Engineer: The target is a DNA-binding transcriptional regulator of the AcrR family, from Pseudomonadota. Its site is a mostly helical surface with a few loop residues.

The target sequence is: MARPKSDDKRNAILAAAARVIAEQGGSATTARIAKEARVAEGTLFTYFANKDDLLNQLYLDLKSGLRDVMLHGYPLDAPLRERAHHAWNAYVDWGISRPAERRAMARLTLSERITDASRKTGSDAFAPISAAIQEAAALGKLRDYPAPFVGAIMNSLAETTMDFVAHYPDDADRYRAAGFEAFWNAIAGG

The starting minibinder, 65 residues long, is: GDPMRDLAFEVAASPDPEEEYDRTSARLARRVKEARRAGDPERARRADHELRRFNALFFALFGPF

This is the structural model for those sequences.
């Protein structure tokens, strides 16, 4: 389906913003973003009301992109372990293949410029995956621990897996499998 | 220490973290509204900073998605 030309420019600005945020964090300015996108700064402001609006839309765009990758081909009718394995591999692959986006998302997540409304919208986008993780956690030995603790363990395992797969590409399949097994045994196993 | 970081851990470790997050976030947001209604811009800025800081820390520490 063809997109309007204005969507192309908006998306180019968002992609540039992700690269600039990944490199510069809090030092990122709309002038630097416009330069990276090869547009005038005034053109940037025809798409975004101000810097905060740009950053919040970027946050949601990054979350939406990750959600789309994780849910692509997601086997809704499959057993829980298969659903978890699909989402895990997609998340790890995203982190390895999109390092600027991973870094920009991390920096935006820590930024006070991202509103609570944007954060809620971003989290809600992952509802099927969050539900599967909660279902898995209910089966395991961490079922009596707070969900945020369980989520933090899961995320630490995923990020370690991303780092090792990226650093040892000749052993990628082995680290991927080991990372998922560690995650599954910690959360759902027993 | 950072009181908003301490609060984020208290919420995350509570018996019902989702409900406690909703209550805490709403309380911080009400403090912003009350300061604005009182016409106290410095209080409103501090309350807004606390709300935003709490959410940034909570999601960075505990919100993988």
């Amino acid at each position: 389906m063809a997109r309007p030309k204005s969507d192309d420019k908006r998306n180019a600005i968002l992609a540039a913003a992700a690269r600039v945020i990944a490199e510069q964090g809090g030092s990122a300015t709309t002038a630097r973003i416009a330069k990276e996108a090869r547009v005038a700064e005034g053109t940037l402001f025809t798409y975004f009301a101000n810097k905060d609006d740009l950053l919040n839309q970027l946050y949601l765009d990054l979350k939406s992109g990750l959600r789309d990758v994780m849910l692509h081909g997601y086997p809704l009718d499959a057993p829980l372990r298969e659903r978890a394995h699909h989402a895990w591999n997609a998340y790890v692959d995203w982190g390895i293949s999109r390092p600027a986006e991973r870094r920009a998302m991390a920096r935006l997540t820590l930024s006070e410029r991202i509103t609570d409304a944007s954060r809620k919208t971003g989290s809600d986008a992952f509802a099927p995956i969050s539900a599967a993780i909660q279902e898995a956690a209910a089966l395991g030995k961490l079922r009596d621990y707070p969900a945020p603790f369980v989520g933090a363990i899961m995320n630490s395992l995923a990020e370690t897996t991303m780092d090792f797969v990226a650093h040892y590409p000749d052993d990628a399949d082995r680290y991927r499998a080991a990372g998922f097994e560690a995650f599954w045994n910690a959360i759902a196993g027993g | 220490g950072d009181p908003m970081r301490d609060l984020a851990f208290e919420v995350a470790a509570s018996p019902d973290p989702e409900e406690e997050y909703d209550r805490t976030s709403a309380r911080l947001a009400r403090r912003v509204k009350e300061a604005r209604r009182a016409g106290d811009p410095e209080r409103a800025r501090r309350a807004d900073h606390e709300l935003r800081r709490f959410n940034a820390l909570f999601f960075a520490l505990f919100g993988p998605f």

How do they fit together?

Analyst: Structures and outcomes here are all computed rather than measured, with each replacement's effect inferred from how a prediction rates the interface. The binder's third helix lies along target Leu110, Glu112 and Arg119. Binder Ala12, Pro17 and Phe62 gather around target Pro148, while the terminal Phe65 rests among hydrophobic target side chains.

Engineer: What does p.Phe59Tyr do in the third helix?

Analyst: It ranks higher than the start and becomes the running best. Either ring lies against target Arg119. The added hydroxyl may suit the polar surroundings, but the contacts don't establish why it helps.

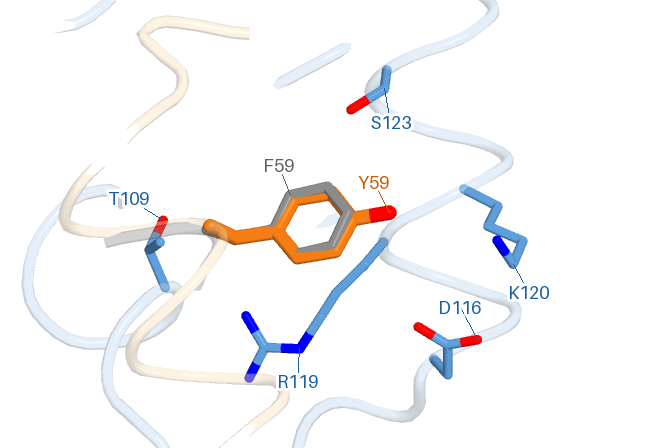
Close-up of p.Phe59Tyr, with the old side chain gray, the new one orange and target residues, including Asp116, Arg119 and Lys120, blue. Only one of the repeated predictions is pictured each time, with dashes for its possible hydrogen bonds; the description keeps to bonds found in a majority of the models.

Engineer: And p.Pro17Asp/p.Ala56Gly, in the second and third helices?

Analyst: The ranking is essentially unchanged, so the running best stays. Asp17 meets target Pro148 as proline does. Gly56 lacks the methyl that rests on target Leu110 and only grazes that area, while the backbone of binder Phe65 gains a hydrogen bond to target Lys63. These effects could cancel, or each could be small.

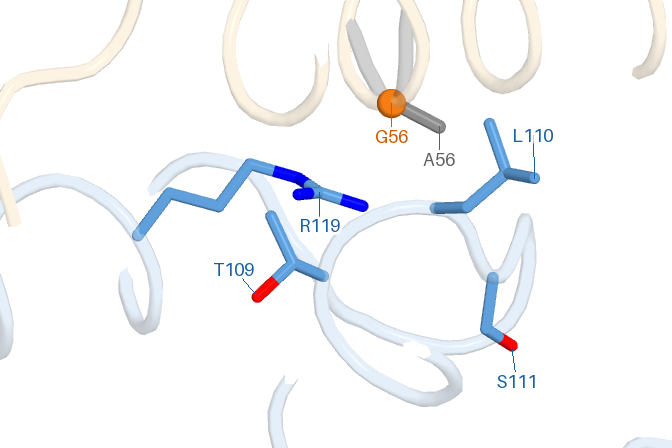
The p.Ala56Gly replacement beside target Thr109, Leu110 and Arg119.

Engineer: How does p.Tyr21His fare in the second helix?

Analyst: Predicted binding is much weaker. In the running best, Tyr21 leans on target Asp116 and hydrogen-bonds to it. Histidine hardly reaches that residue, probably because it is shorter. Binder Pro17 also loses target Pro148, although binder Pro64 picks up target Tyr91.

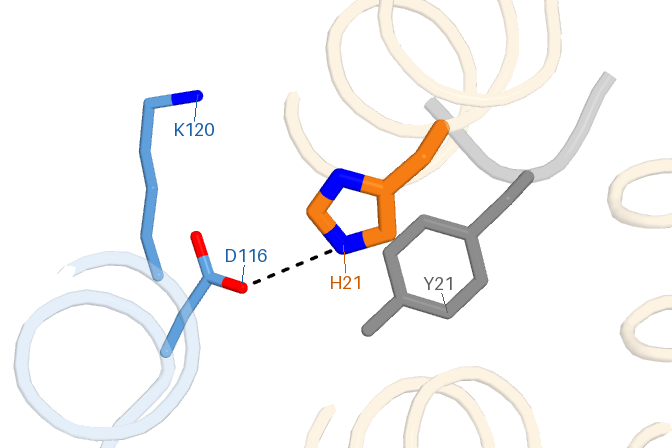
The p.Tyr21His replacement with target Asp116 and Lys120.

Engineer: What about p.Arg52Tyr in the third helix?

Analyst: That variant comes out far behind in the prediction. Arg52 lies against target Glu112 and hydrogen-bonds to its backbone. A rigid ring may be unable to copy that flexible reach, but the variant has no reliable placement from which to read new contacts.

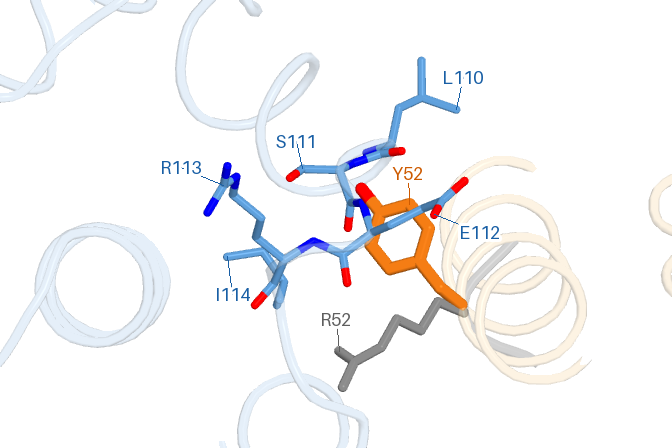
The p.Arg52Tyr variant laid onto the earlier design's pose, with target Leu110, Glu112 and Arg113.

Engineer: What happens with p.Phe65Leu, at the end of the binder's tail?

Analyst: It is expected to reduce affinity sharply. Leucine keeps target Met70, Tyr91 and Phe126, plus the backbone hydrogen bond to Ser123, but loses Ile133 and Met154. Binder Pro64 also parts from target Asn155. The smaller side chain apparently underfills this hydrophobic pocket.

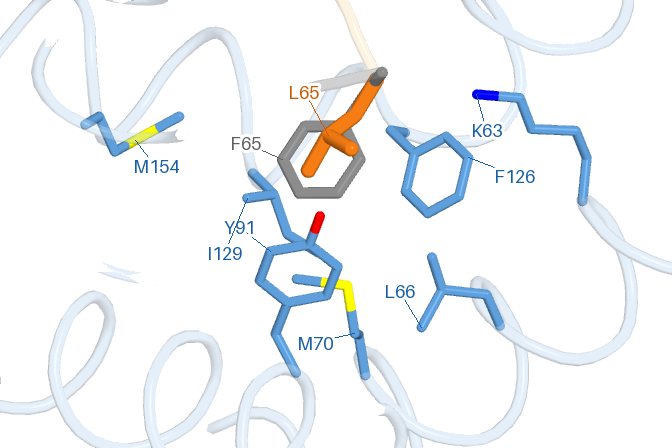
The p.Phe65Leu replacement among target Met70, Tyr91, Phe126 and Met154.

Engineer: And p.Phe65Tyr at the same position?

Analyst: It ranks far lower, so Phe65 stays. Phenylalanine's well-defined seat gives way to an uncertain binding arrangement. Burying a hydroxyl without a partner is costly, which could explain the result. Taken with leucine, this suggests that both size and nonpolar character matter.

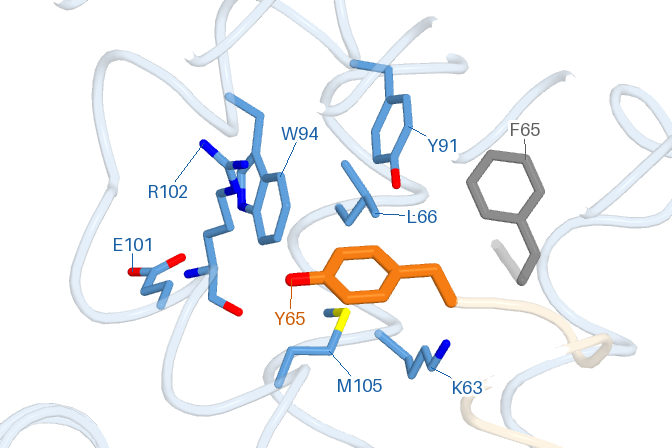
The p.Phe65Tyr variant laid onto the earlier design's pose, with target Leu66, Tyr91, Trp94 and Met105.

Engineer: In the first helix, what does p.Ala12Met do?

Analyst: It is predicted to destabilize the complex greatly. Alanine's methyl sits directly against target Pro148, and methionine may be too long for that space. The variant cannot be positioned with confidence, so crowding remains an inference.

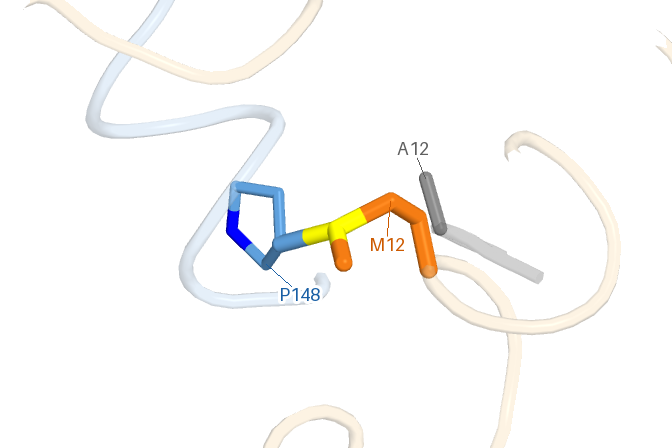
The p.Ala12Met replacement next to target Pro148.

Engineer: How about p.Ala12Ser?

Analyst: This also falls far behind in the prediction, and Ala12 is kept. Again no dependable arrangement emerges. Serine is small, so bulk cannot explain both results. Its hydroxyl may be a poor match for the nonpolar ring of target Pro148, and serine also favors helices less than alanine does.

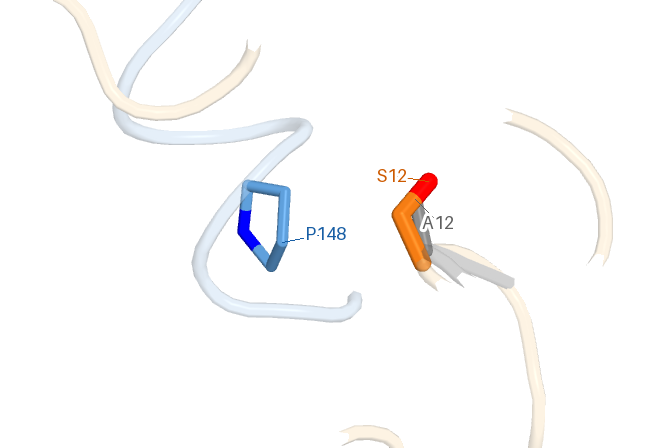
The p.Ala12Ser replacement next to target Pro148.

Engineer: What comes of p.Arg52Lys/p.Tyr59Phe?

Analyst: Predicted binding is weaker, and neither replacement is kept. Lys52 retains the positive charge and contact with target Glu112, but not the hydrogen bond to its backbone. Phe59 still meets target Arg119, yet undoes the earlier favorable replacement. That reversal could account for the drop, leaving lysine's share unclear.

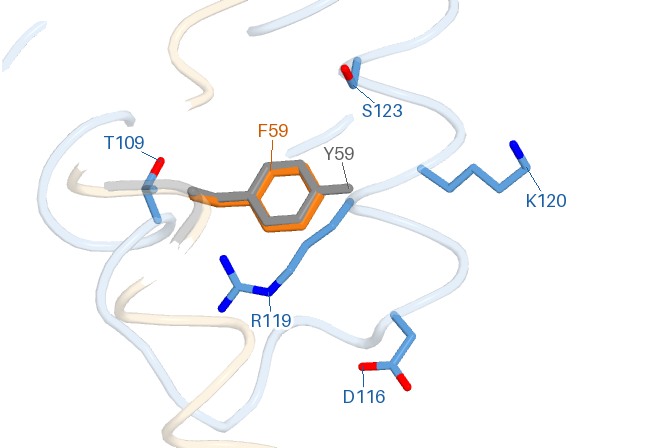
The p.Tyr59Phe replacement with target Asp116, Arg119 and Lys120.

Engineer: Where does p.Tyr21Asn land?

Analyst: It ranks far lower than the running best. Asparagine only brushes target Asp116, without tyrosine's hydrogen bond or close packing. As with histidine, a group capable of hydrogen bonding seems of little use if it cannot span the gap.

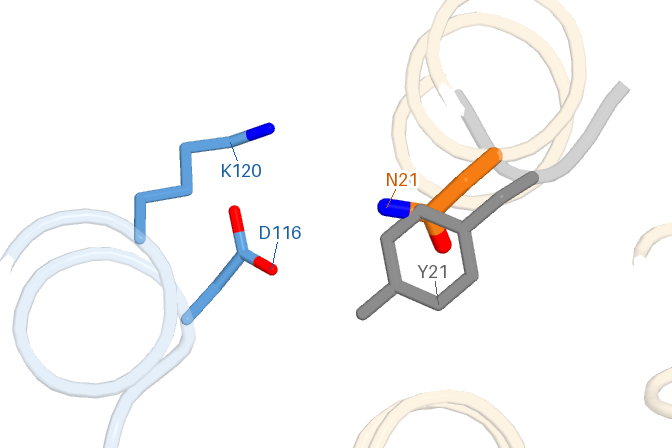
The p.Tyr21Asn replacement with target Asp116 and Lys120.

Engineer: What about p.Leu61Phe/p.Gly63Asp, where the third helix runs into the tail?

Analyst: The pair is expected to enhance affinity and joins the running best. Position 61 only skims target Ala152 with either side chain. Gly63 has no consistent partner, whereas Asp63 hydrogen-bonds to target Ser123. The backbone of binder Phe65 switches its hydrogen bond from target Ser123 to Lys63, and binder Pro64 leaves target Asn155. The tail's new bonding is a plausible cause, but neither replacement appears alone.

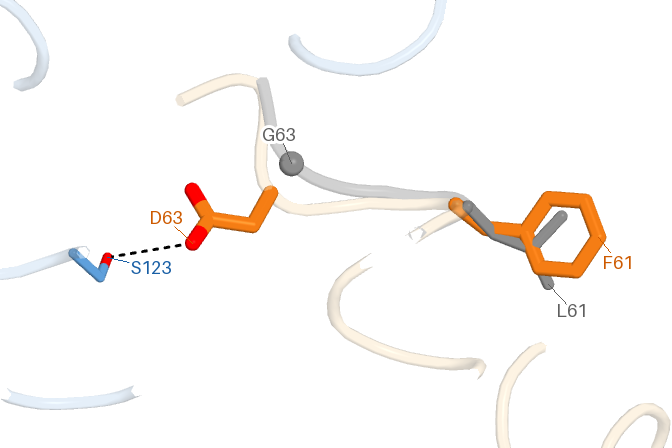
The p.Leu61Phe/p.Gly63Asp replacements with target Ser123.

Engineer: And p.Asn55Gln in the third helix?

Analyst: It comes out ahead in the prediction and is carried forward. Both amides rest against target Asp116, but binder Asp63 now forms a salt bridge with target Lys63. Glutamine's extra methylene may let the helix and tail settle differently, though any such link is indirect.

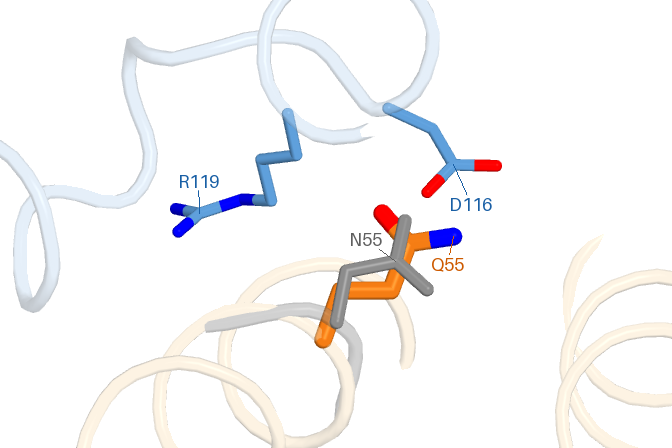
The p.Asn55Gln replacement beside target Asp116 and Arg119.

Engineer: From there, what does p.Gln55His change?

Analyst: Predicted binding stays about level, so the running best keeps Gln55. Histidine maintains the contact with target Asp116, and the backbone of binder Pro64 gains a hydrogen bond to target Asn155. An added bond in a model need not bring a net benefit.

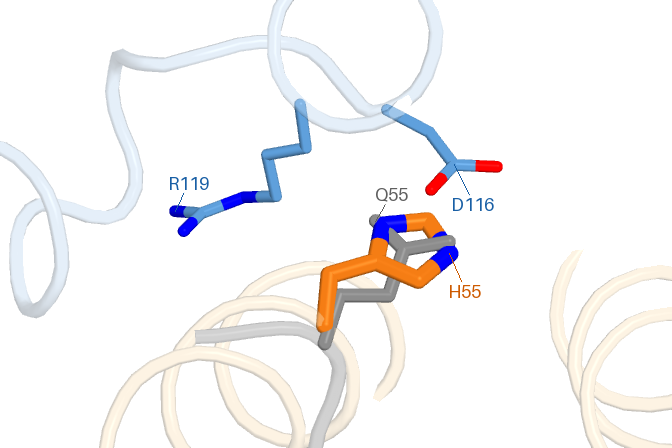
The p.Gln55His replacement beside target Asp116 and Arg119.

Engineer: How does p.Arg52Trp/p.Tyr59Arg compare?

Analyst: It is predicted to destabilize the complex severely. Its placement is too uncertain to say what succeeds the contacts with target Glu112 and Arg119. Tryptophan removes arginine's flexible hydrogen-bonding arm, and Arg59 would bring positive charge near target Arg119. Either or both could be responsible.

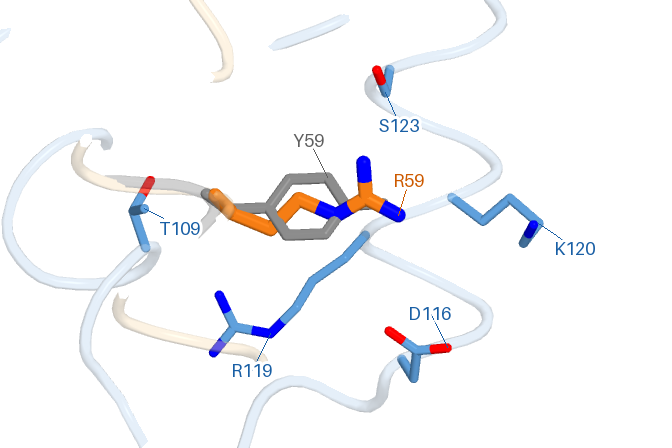
The p.Tyr59Arg replacement with target Asp116, Arg119 and Lys120.

Engineer: And p.Tyr21Lys/p.Asp63His?

Analyst: That variant ranks far lower. Lys21 trades tyrosine's hydrogen bond and packing for a salt bridge with target Asp116, but sits near the similarly charged target Lys120. Binder Asp22 also ends up close to target Asp116. His63 keeps the hydrogen bond to target Ser123 while losing the salt bridge to target Lys63. Repulsion and lost contacts probably outweigh the new pairing, though the replacements' effects cannot be separated.

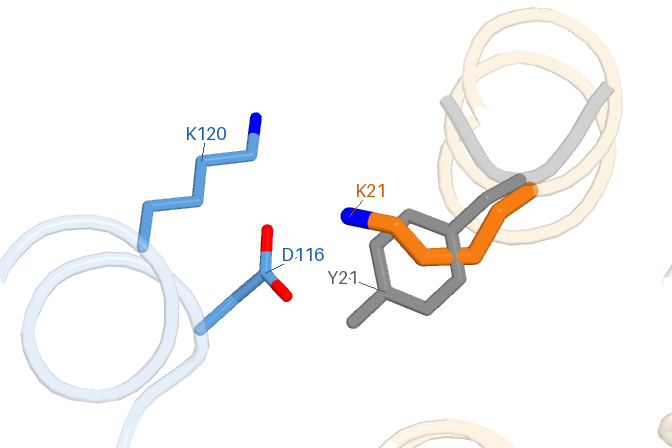
The p.Tyr21Lys replacement with target Asp116 and Lys120.

Engineer: Which design is best overall?

Analyst: The one carrying p.Asn55Gln/p.Phe59Tyr/p.Leu61Phe/p.Gly63Asp. It ranks far higher than the start, and its interface is predicted with confidence.

Its sequence is: GDPMRDLAFEVAASPDPEEEYDRTSARLARRVKEARRAGDPERARRADHELRRFQALFYAFFDPF

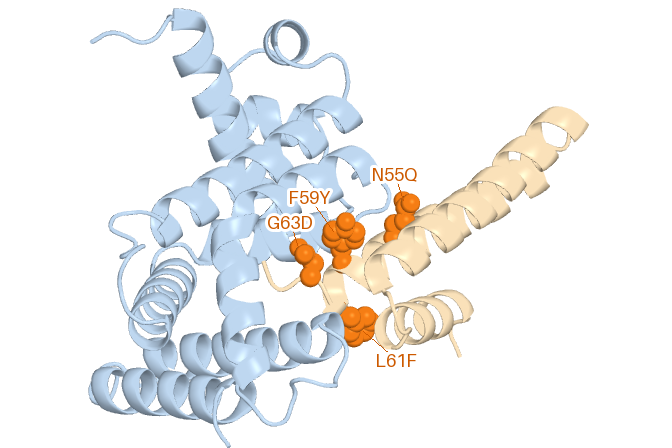
The whole final complex, with the target pale blue, the binder pale orange and side chains that differ from the start as orange spheres.

Engineer: What does this target want from a binder?

Analyst: The predictions favor closely fitted nonpolar contacts. Binder Phe65 fills the pocket of target Met70, Tyr91, Phe126, Ile129, Ile133 and Met154. A small, nonpolar Ala12 suits target Pro148, alongside binder Pro17 and Phe62, while binder Ala56 and Ala60 cover target Leu110.

Around these, they favor polar groups with enough reach. Binder Tyr21 bonds to target Asp116, and binder Arg52 joins His49 at target Glu112. Tyrosine is preferred at binder position 59, and glutamine or histidine at 55. Binder Asp63, introduced together with Phe61, engages target Lys63 and Ser123, and binder Asp22 pairs with target Lys120 in the final model.

On the binder, the predictions argue against leucine or tyrosine at 65, bulk or a hydroxyl at 12, shorter polar residues at 21 and aromatic rings at 52. They also suggest caution with positive charge near target Arg119 and Lys120, although that evidence comes only from paired replacements.